# Minibinder design against an alphaproteobacterial ATP-binding cassette domain

A histidine on one of the target's helices is the landmark of this site. It has a proline-containing loop on one side and basic residues on the other, with a hydrophobic patch further along. The target is an ATP-binding cassette domain-containing protein from Alphaproteobacteria, possibly a single domain of it, and the binder is an 82-residue helical miniprotein. All structures and binding effects here come from computation, not experiment.

Target sequence: MTSLLEIDNLTGGYRDTHVLFNVSARIEAGSVLGVFGRNGVGKTTLARLVQGSLITGAGDIRLEGHSVASRPSHARRKRGIGYMPQTSMVFDDLTVRENLTLGSNREGPERYFDRFPRLAERLDQPAGTMSGGERKILAFVRAMIEDTKVIVLDEPSEGVQPENIAHMAECLMDRAKAGAGILLCEQNLSFLTGISDWYLGLDAGTVVLDKPANEVSIERLRSILSL

Starting binder: MEGIEGLSEEIKKAAKLIEKLLKQWEEKGEVDIDILYKAKKLLMKGAKKDPVIVRALKKAPPEFLLDLMLDTVEKYIKEAEQ

Predicted structure:
Amino acid sequence: MTSLLEIDNLTGGYRDTHVLFNVSARIEAGSVLGVFGRNGVGKTTLARLVQGSLITGAGDIRLEGHSVASRPSHARRKRGIGYMPQTSMVFDDLTVRENLTLGSNREGPERYFDRFPRLAERLDQPAGTMSGGERKILAFVRAMIEDTKVIVLDEPSEGVQPENIAHMAECLMDRAKAGAGILLCEQNLSFLTGISDWYLGLDAGTVVLDKPANEVSIERLRSILSL
Amino acid sequence: MEGIEGLSEEIKKAAKLIEKLLKQWEEKGEVDIDILYKAKKLLMKGAKKDPVIVRALKKAPPEFLLDLMLDTVEKYIKEAEQ
Repeated sequence: MTSLLEIDNLTGGYRDTHVLFNVSARIEAGSVLGVFGRNGVGKTTLARLVQGSLITGAGDIRLEGHSVASRPSHARRKRGIGYMPQTSMVFDDLTVRENLTLGSNREGPERYFDRFPRLAERLDQPAGTMSGGERKILAFVRAMIEDTKVIVLDEPSEGVQPENIAHMAECLMDRAKAGAGILLCEQNLSFLTGISDWYLGLDAGTVVLDKPANEVSIERLRSILSL
Repeated sequence: MEGIEGLSEEIKKAAKLIEKLLKQWEEKGEVDIDILYKAKKLLMKGAKKDPVIVRALKKAPPEFLLDLMLDTVEKYIKEAEQ
């Protein structure tokens, strides 16, 4: 049986500088891989290498058994790798409604309005007038409505109020129950521990933990983040 | 890029430049910024009937611009096939 997403001995980074070294991981259909570590340890680099905005230096990335490591981000997205960047991809001069119409959407945004009613209340408001946390929620919903096989999220909880983090977790768990694989890059332990099936801990671009979530205490996760 | 022959001249030219950018990325992991910007301007002209798309193209951060342009070309290819 082939994992939904396979990362094999991945080395890469920016231009002539590698940030990640020999990173391996698997994401099964219907599961959440929680990638954690302090800022600067390579979480964003991993997300971008999988998404395809950074070139793979060595190793491979396979989606449903087929290598995507040499393909640009758009081709990976068409095959089913969705992405929410750390910097949030929202268009400040467009309204919330207009932002939700962009992209290769496979769902209507209305299914997210009960969980994120502030978006529904502000559909005709420019996105740039919202708080950073609210813009993160818009970016999150934009990623959800593409309904991709794999969803890569880079610190979606940063700047987001706890109630909305809980709703994000519910959305991701629903997507996983529907068969999606989720790569969640975070340092927010309550968010990670609430939904992760497997942990991949990073430090200085290398793997320092690679375990099923039920084999790892929260104290172990905290100690890695204290490094 | 397949399917572009029924599109406006601006969109066809943009699609050809986008294909060149994709080849550059596949070969060396980077794209020529001048070609990226030229493709953006052509696509904005060809997409003038879709003001939301034009505004999104105008404001897209460089790291997401290529993906948005590809989405836009694909949209017009599908519309031309209807």

Mutations are always in the binder. Each trial is built on and compared with the current lead, which begins as the starting design.

## The hydrophobic patch and the helical face

Trial 1 is A56L. Judged against the current lead, this variant's predicted hold on the target is far looser. In the lead, A56 on helix 3 rests against the target's F91 and L102. With leucine there, the model cannot place the binder reliably. A hydrophobic patch might seem to invite a larger side chain, but this spot probably has room for little more than a methyl group.

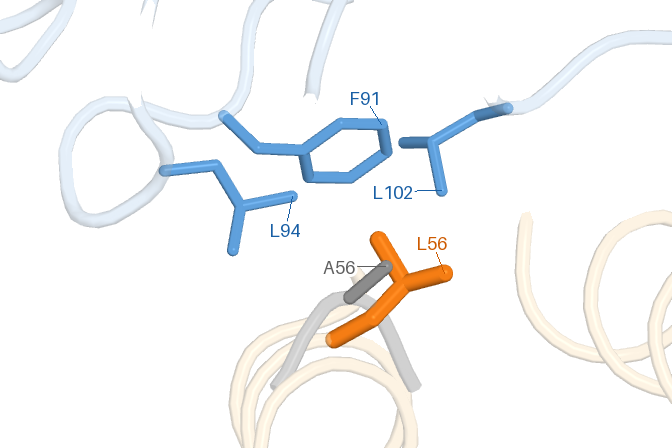
The A56L mutation beside target F91, L94 and L102, with the old side chain in gray, the new one in orange and target residues in blue. Dashes in these pictures mark polar contacts in a single prediction; the text follows the consensus of the predictions, so the two can differ.

Trial 2 pairs L68A with D71E, and the variant is expected to come out far behind the lead. Both positions are on helix 4. L68 covers target F91, while D71 hydrogen-bonds to target H74 and forms a salt bridge with R77. The variant has no dependable docked structure. Alanine removes hydrophobic bulk and glutamate moves the charge outward, and either could be responsible.

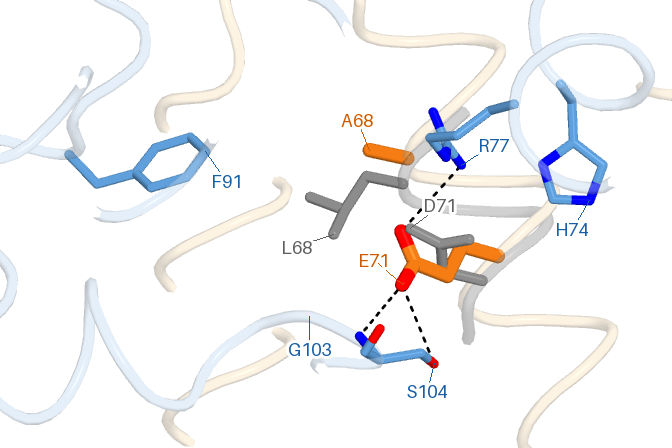
L68A and D71E, shown with target H74, R77, F91, G103 and S104.

In trial 3, the model says W25R with L70R weakens the interface. W25 on helix 1 lies against the target's I55, R71 and P72, whereas arginine finds no lasting partner. On helix 4, L70 leans on target H74, and its replacement brings a positive charge close to target R77. The binder shifts: its M1 reaches H74 and its E2 pairs with target R71 and R79, but contacts with F91, P85 and S73 are lost. Lost aromatic packing and charge repulsion are both plausible causes.

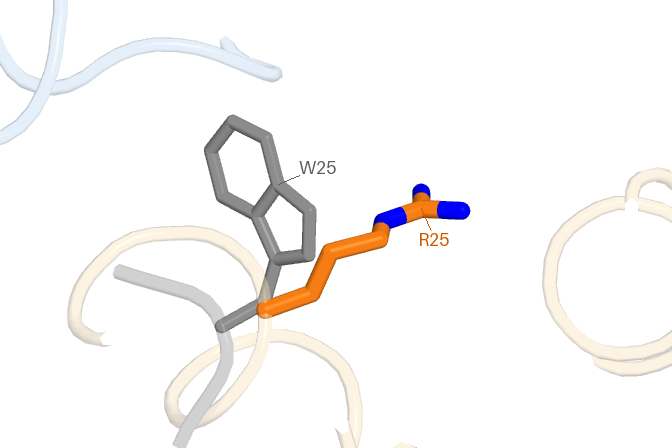
W25R, with the old binder laid onto the new pose and no target residue near enough to draw.

Trial 4 makes K41D and L70V, and predicted binding stays about where it was. Position 41, on helix 2, makes no stable contact with either charge. Valine at 70 still meets target H74, so a shorter hydrophobic residue appears sufficient. Binder L22 gains contact with H74 and binder E26 with target P72, while D71 loses its hydrogen bond to H74. Neither mutation is kept.

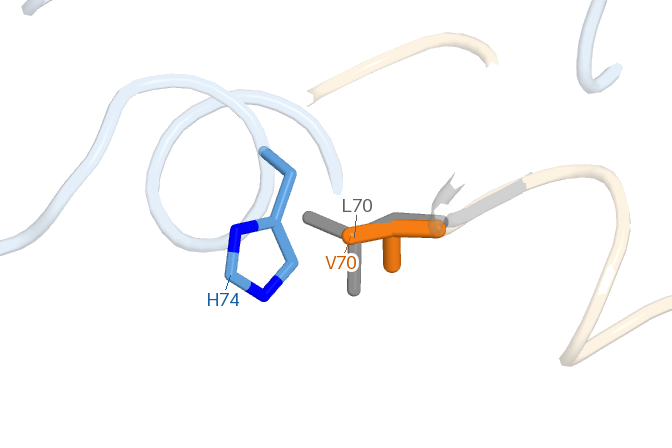
L70V next to target H74.

## Polar contacts and the binder's loops

Trial 5 is E30Q, whose modelled grip is neither firmer nor looser than the lead's. E30 sits in a binder loop and forms a salt bridge with target R15. Glutamine has a similar shape but no charge, and the contact disappears. That bridge seems to contribute little, as is common for ion pairs exposed to water.

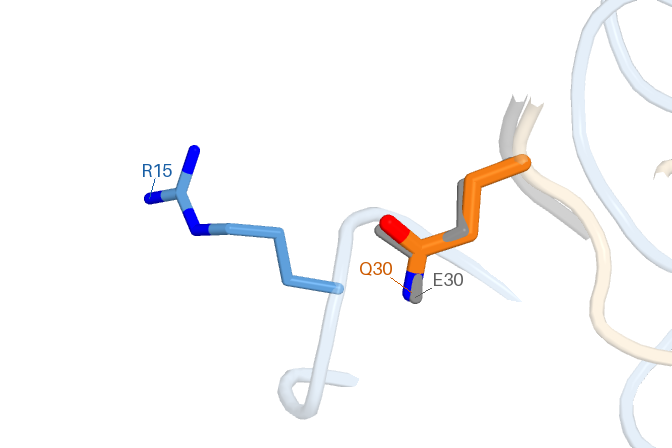
E30Q with target R15.

Trial 6, D71S, is predicted to fall behind the lead. Serine gives up the helix 4 aspartate's hydrogen bond to target H74 and replaces the salt bridge to R77 with a neutral hydrogen bond. Since the H74 bond also vanished in trial 4 at no net cost, the missing charge opposite R77 is the likelier explanation.

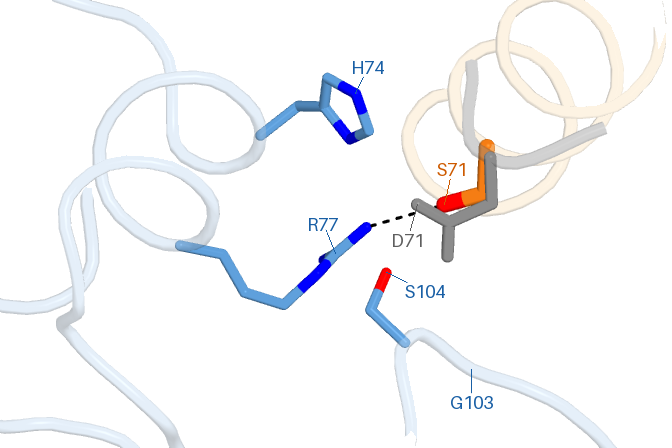
D71S among target H74, R77, G103 and S104.

For trial 7, the model has D67S weakening the interface. D67, on helix 4, hydrogen-bonds to target S73 and the backbone of H74, and also rests against H74. Serine bonds to target R77 instead. Binder W25 gains a hydrogen bond to the target's R71 backbone, but binder D71 loses its bond to H74 and binder E74 its packing against target K78. A carboxylate is well suited to accepting hydrogen bonds at the start of a helix, which serine apparently cannot match here.

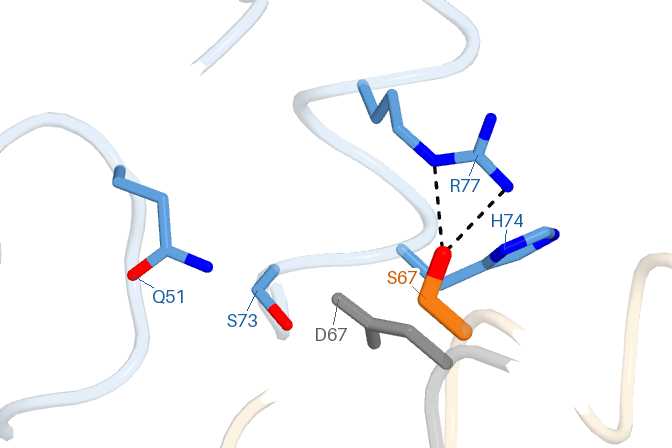
D67S with target Q51, S73, H74 and R77.

Trial 8 makes P61I, and computed binding drops sharply. P61, in the loop before helix 4, only grazes target M89, yet the isoleucine variant yields no trustworthy binding arrangement. So light a contact hardly explains the result. Proline's rigidity may set the shape of the loop, or isoleucine may be too bulky for the spot.

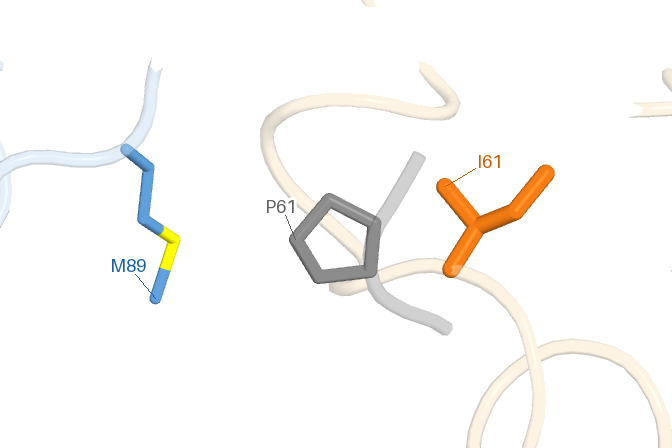
P61I beside target M89.

## Around P72, H74 and the edges of the site

Trial 9 combines L22T and P51E, giving a predicted hold much like the lead's. L22 on helix 1 sits against target P72, which the smaller threonine only brushes, while binder E26 comes into contact with that proline. Position 51 on helix 3 stays clear of the target before and after. The lead is unchanged.

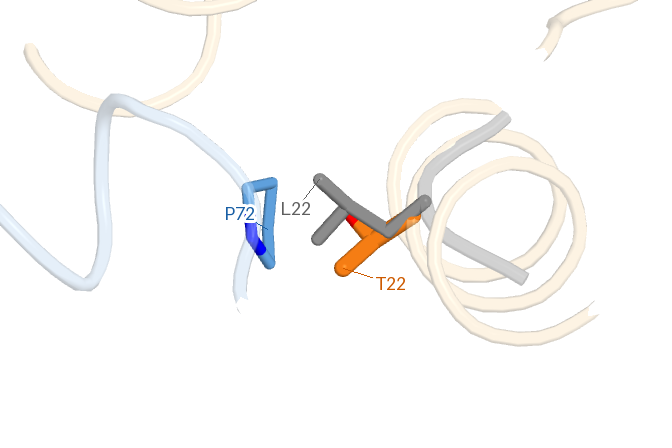
L22T next to target P72.

Trial 10, E30F, should finish level with the lead, according to the model. The loop's salt bridge to target R15 gives way to a glancing contact from the aromatic ring. With glutamate, glutamine and phenylalanine all faring alike, position 30 looks tolerant.

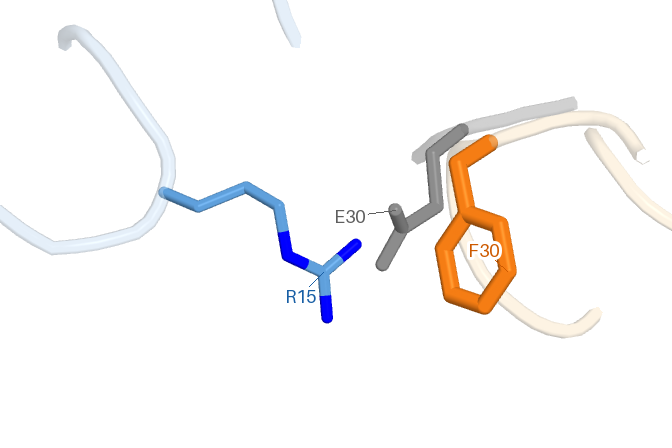
E30F with target R15.

Trial 11 brings L22T and L70V together, and the model says they greatly strengthen the interface. T22 now lies against target P72 and H74 and hydrogen-bonds to the histidine, while V70 keeps its own H74 contact. Binder L66 also reaches H74, and E26 meets P72. Binder D71 loses its bond to H74, and binder E74 its packing against K78.

Each mutation was neutral alongside a different partner, so neither earns the credit alone. Shortening both leucines may let the histidine settle between helices 1 and 4, within reach of the threonine hydroxyl. This variant becomes the current lead.

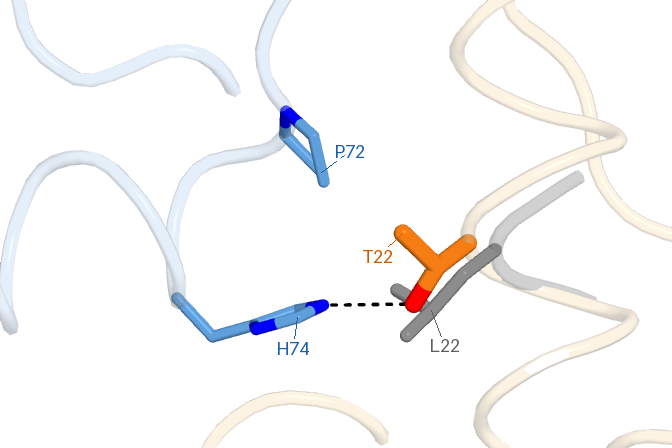
L22T with target P72 and H74.

Trial 12 adds R55K and A60M, and predicted binding goes down. R55 on helix 3 lies along target L94 and forms a salt bridge with E98, and the shorter lysine keeps only the L94 contact. In the following loop, A60 just reaches target F91, whereas methionine covers M89 and F91. Binder K59 also gains F91, but F64 loses target P85. The added packing does not pay off, though either the lost bridge or crowding by methionine could be the reason.

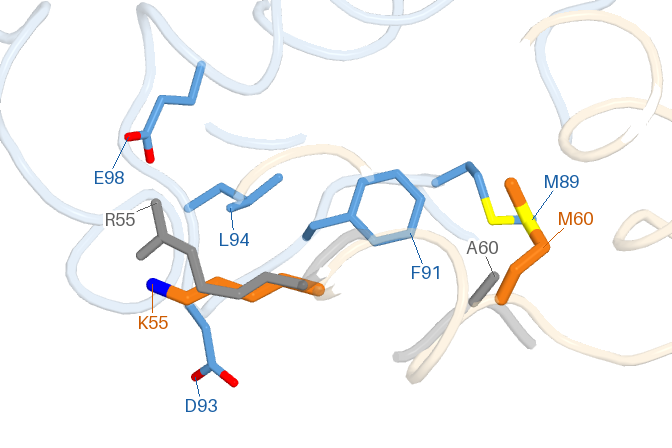
R55K and A60M with target M89, F91, D93, L94 and E98.

Trial 13 is E19D, and its computed hold on the target is firmer than the lead's. Neither acid at this helix 1 position makes a persistent contact with the target, so the contacts do not explain the gain. E19D joins L22T and L70V in the current lead.

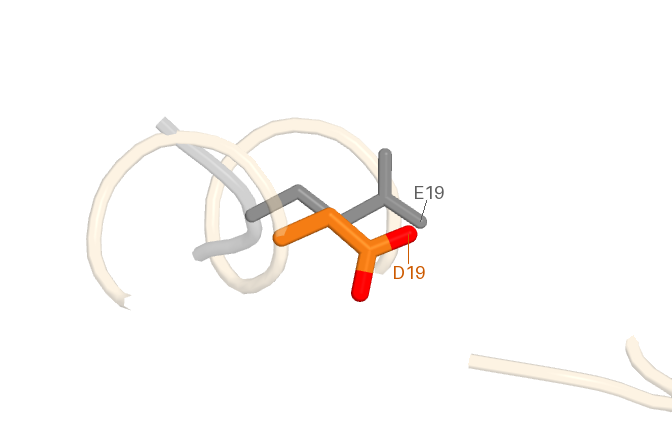
E19D, with no target residue close enough to be drawn.

## The target's loops and neighboring contacts

Trial 14, W25Q, is expected to land far behind the lead. In this lead, the helix 1 tryptophan spreads across target L54, I55, S70, R71 and P72. Glutamine retains only P72. Binder E26 loses its packing against target R71, and binder D71 no longer sits by target G103 and E146. The broad indole ring probably both fills this surface and steadies the binder's position, which neither glutamine nor the earlier arginine appears to do.

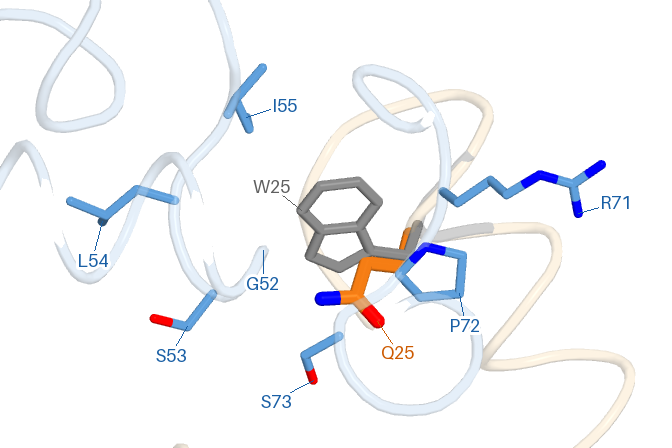
W25Q with the target's G52 to I55 and R71 to S73 segments.

In trial 15, the model says E26M with V52A weakens the interface severely. E26 on helix 1 rests against target R71 and P72 and forms a salt bridge with the arginine, while methionine keeps only P72. On helix 3, V52 touches target L94 and E98, but alanine reaches only E98. Binder L66 also loses H74, and binder D71 loses G103 and S104. The lost charge and the lost bulk cannot be separated here.

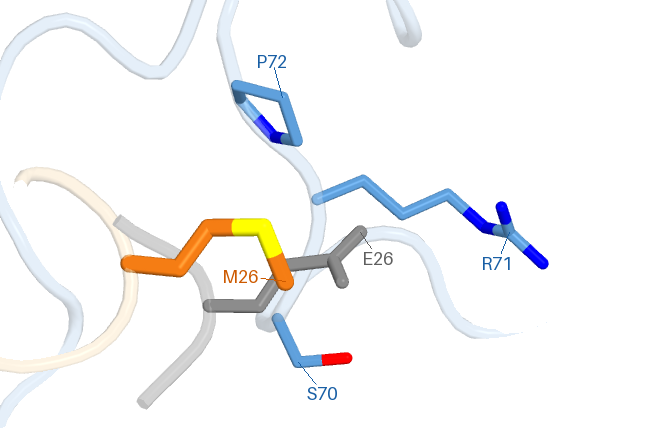
E26M beside target S70, R71 and P72.

Trial 16 makes V70N, and modelled binding falls. Asparagine on helix 4 still touches target H74, as valine does, so the contacts alone do not account for the drop. A nonpolar surface probably suits this side of the ring better than an amide, which is costly to bury without a hydrogen-bond partner.

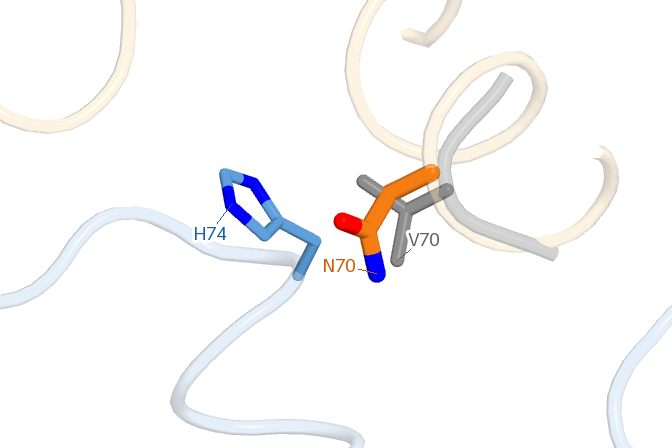
V70N against target H74.

Trial 17 pairs T22I with R55K, and the predicted hold is much looser than the lead's. Isoleucine still touches target H74 but has no hydroxyl to bond with it, and it loses P72. Lysine again keeps target L94 without the E98 salt bridge. Binder E26 also parts from target R71, and L66 from H74. The result fits a role for both threonine and arginine, without showing how much each matters.

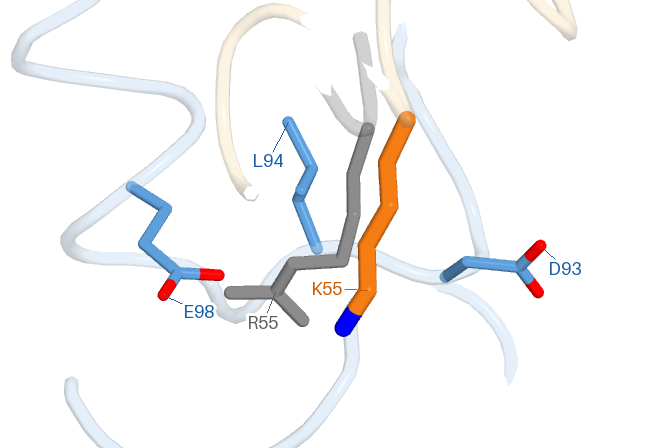
R55K with target D93, L94 and E98.

Trial 18, E26K, is predicted to trail the lead by a wide margin. Glutamate's packing against target R71 and P72, and its salt bridge to R71, give way to faint contacts with I55, S70 and P72. Binder T22 loses its packing against H74, and binder D71 loses G103 and S104. Reversing the charge opposite an arginine probably unsettles the wider interface, which suggests that E26M contributed to the loss in trial 15.

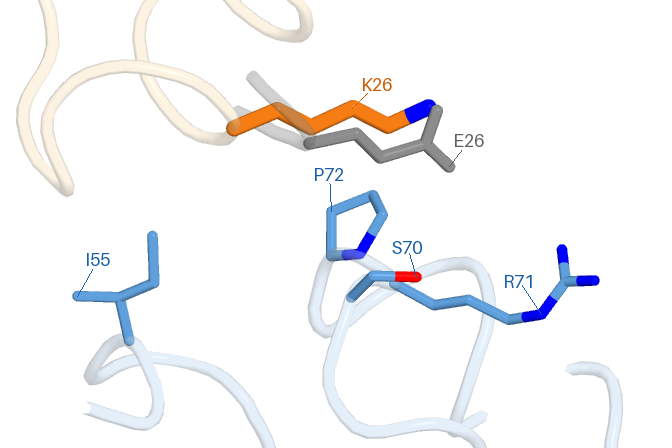
E26K with target I55, S70, R71 and P72.

## What the site favors

The best design carries E19D, L22T and L70V, and is predicted with a confident interface to bind far better than the starting design.

Final binder: MEGIEGLSEEIKKAAKLIDKLTKQWEEKGEVDIDILYKAKKLLMKGAKKDPVIVRALKKAPPEFLLDLMVDTVEKYIKEAEQ

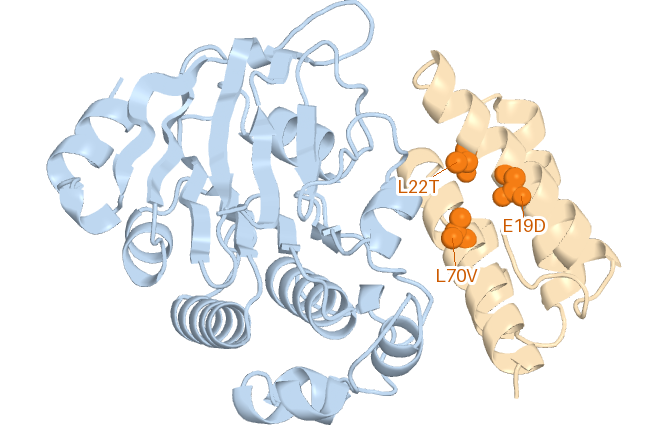
The final complex, with the target in pale blue, the binder in pale orange and the side chains that differ from the start as orange spheres.

Around target H74, the predictions favor threonine at binder position 22 together with a compact hydrophobic valine at 70, with L66 alongside. They favor aspartate at 67, bonding to target S73 and the H74 backbone, and aspartate at 71, facing R77. On helix 1, they call for a broad aromatic at 25 to cover the target's loops and an acid at 26 to pair with target R71.

At the hydrophobic patch, the models prefer a small alanine at 56 against target F91 and L102, and proline at 61 beside M89, where binder F64 also sits. Binder V52, R55 and L68 seem worth keeping, although they were only changed alongside other residues. Position 30 is tolerant, and aspartate is preferred at 19 for reasons the contacts do not reveal.

The changes to avoid, by these predictions, are extra bulk at 56, isoleucine at 61, serine in place of the aspartate at 67 or 71, polar replacements at 25 or 70, and a positive charge facing the target's R71 or R77.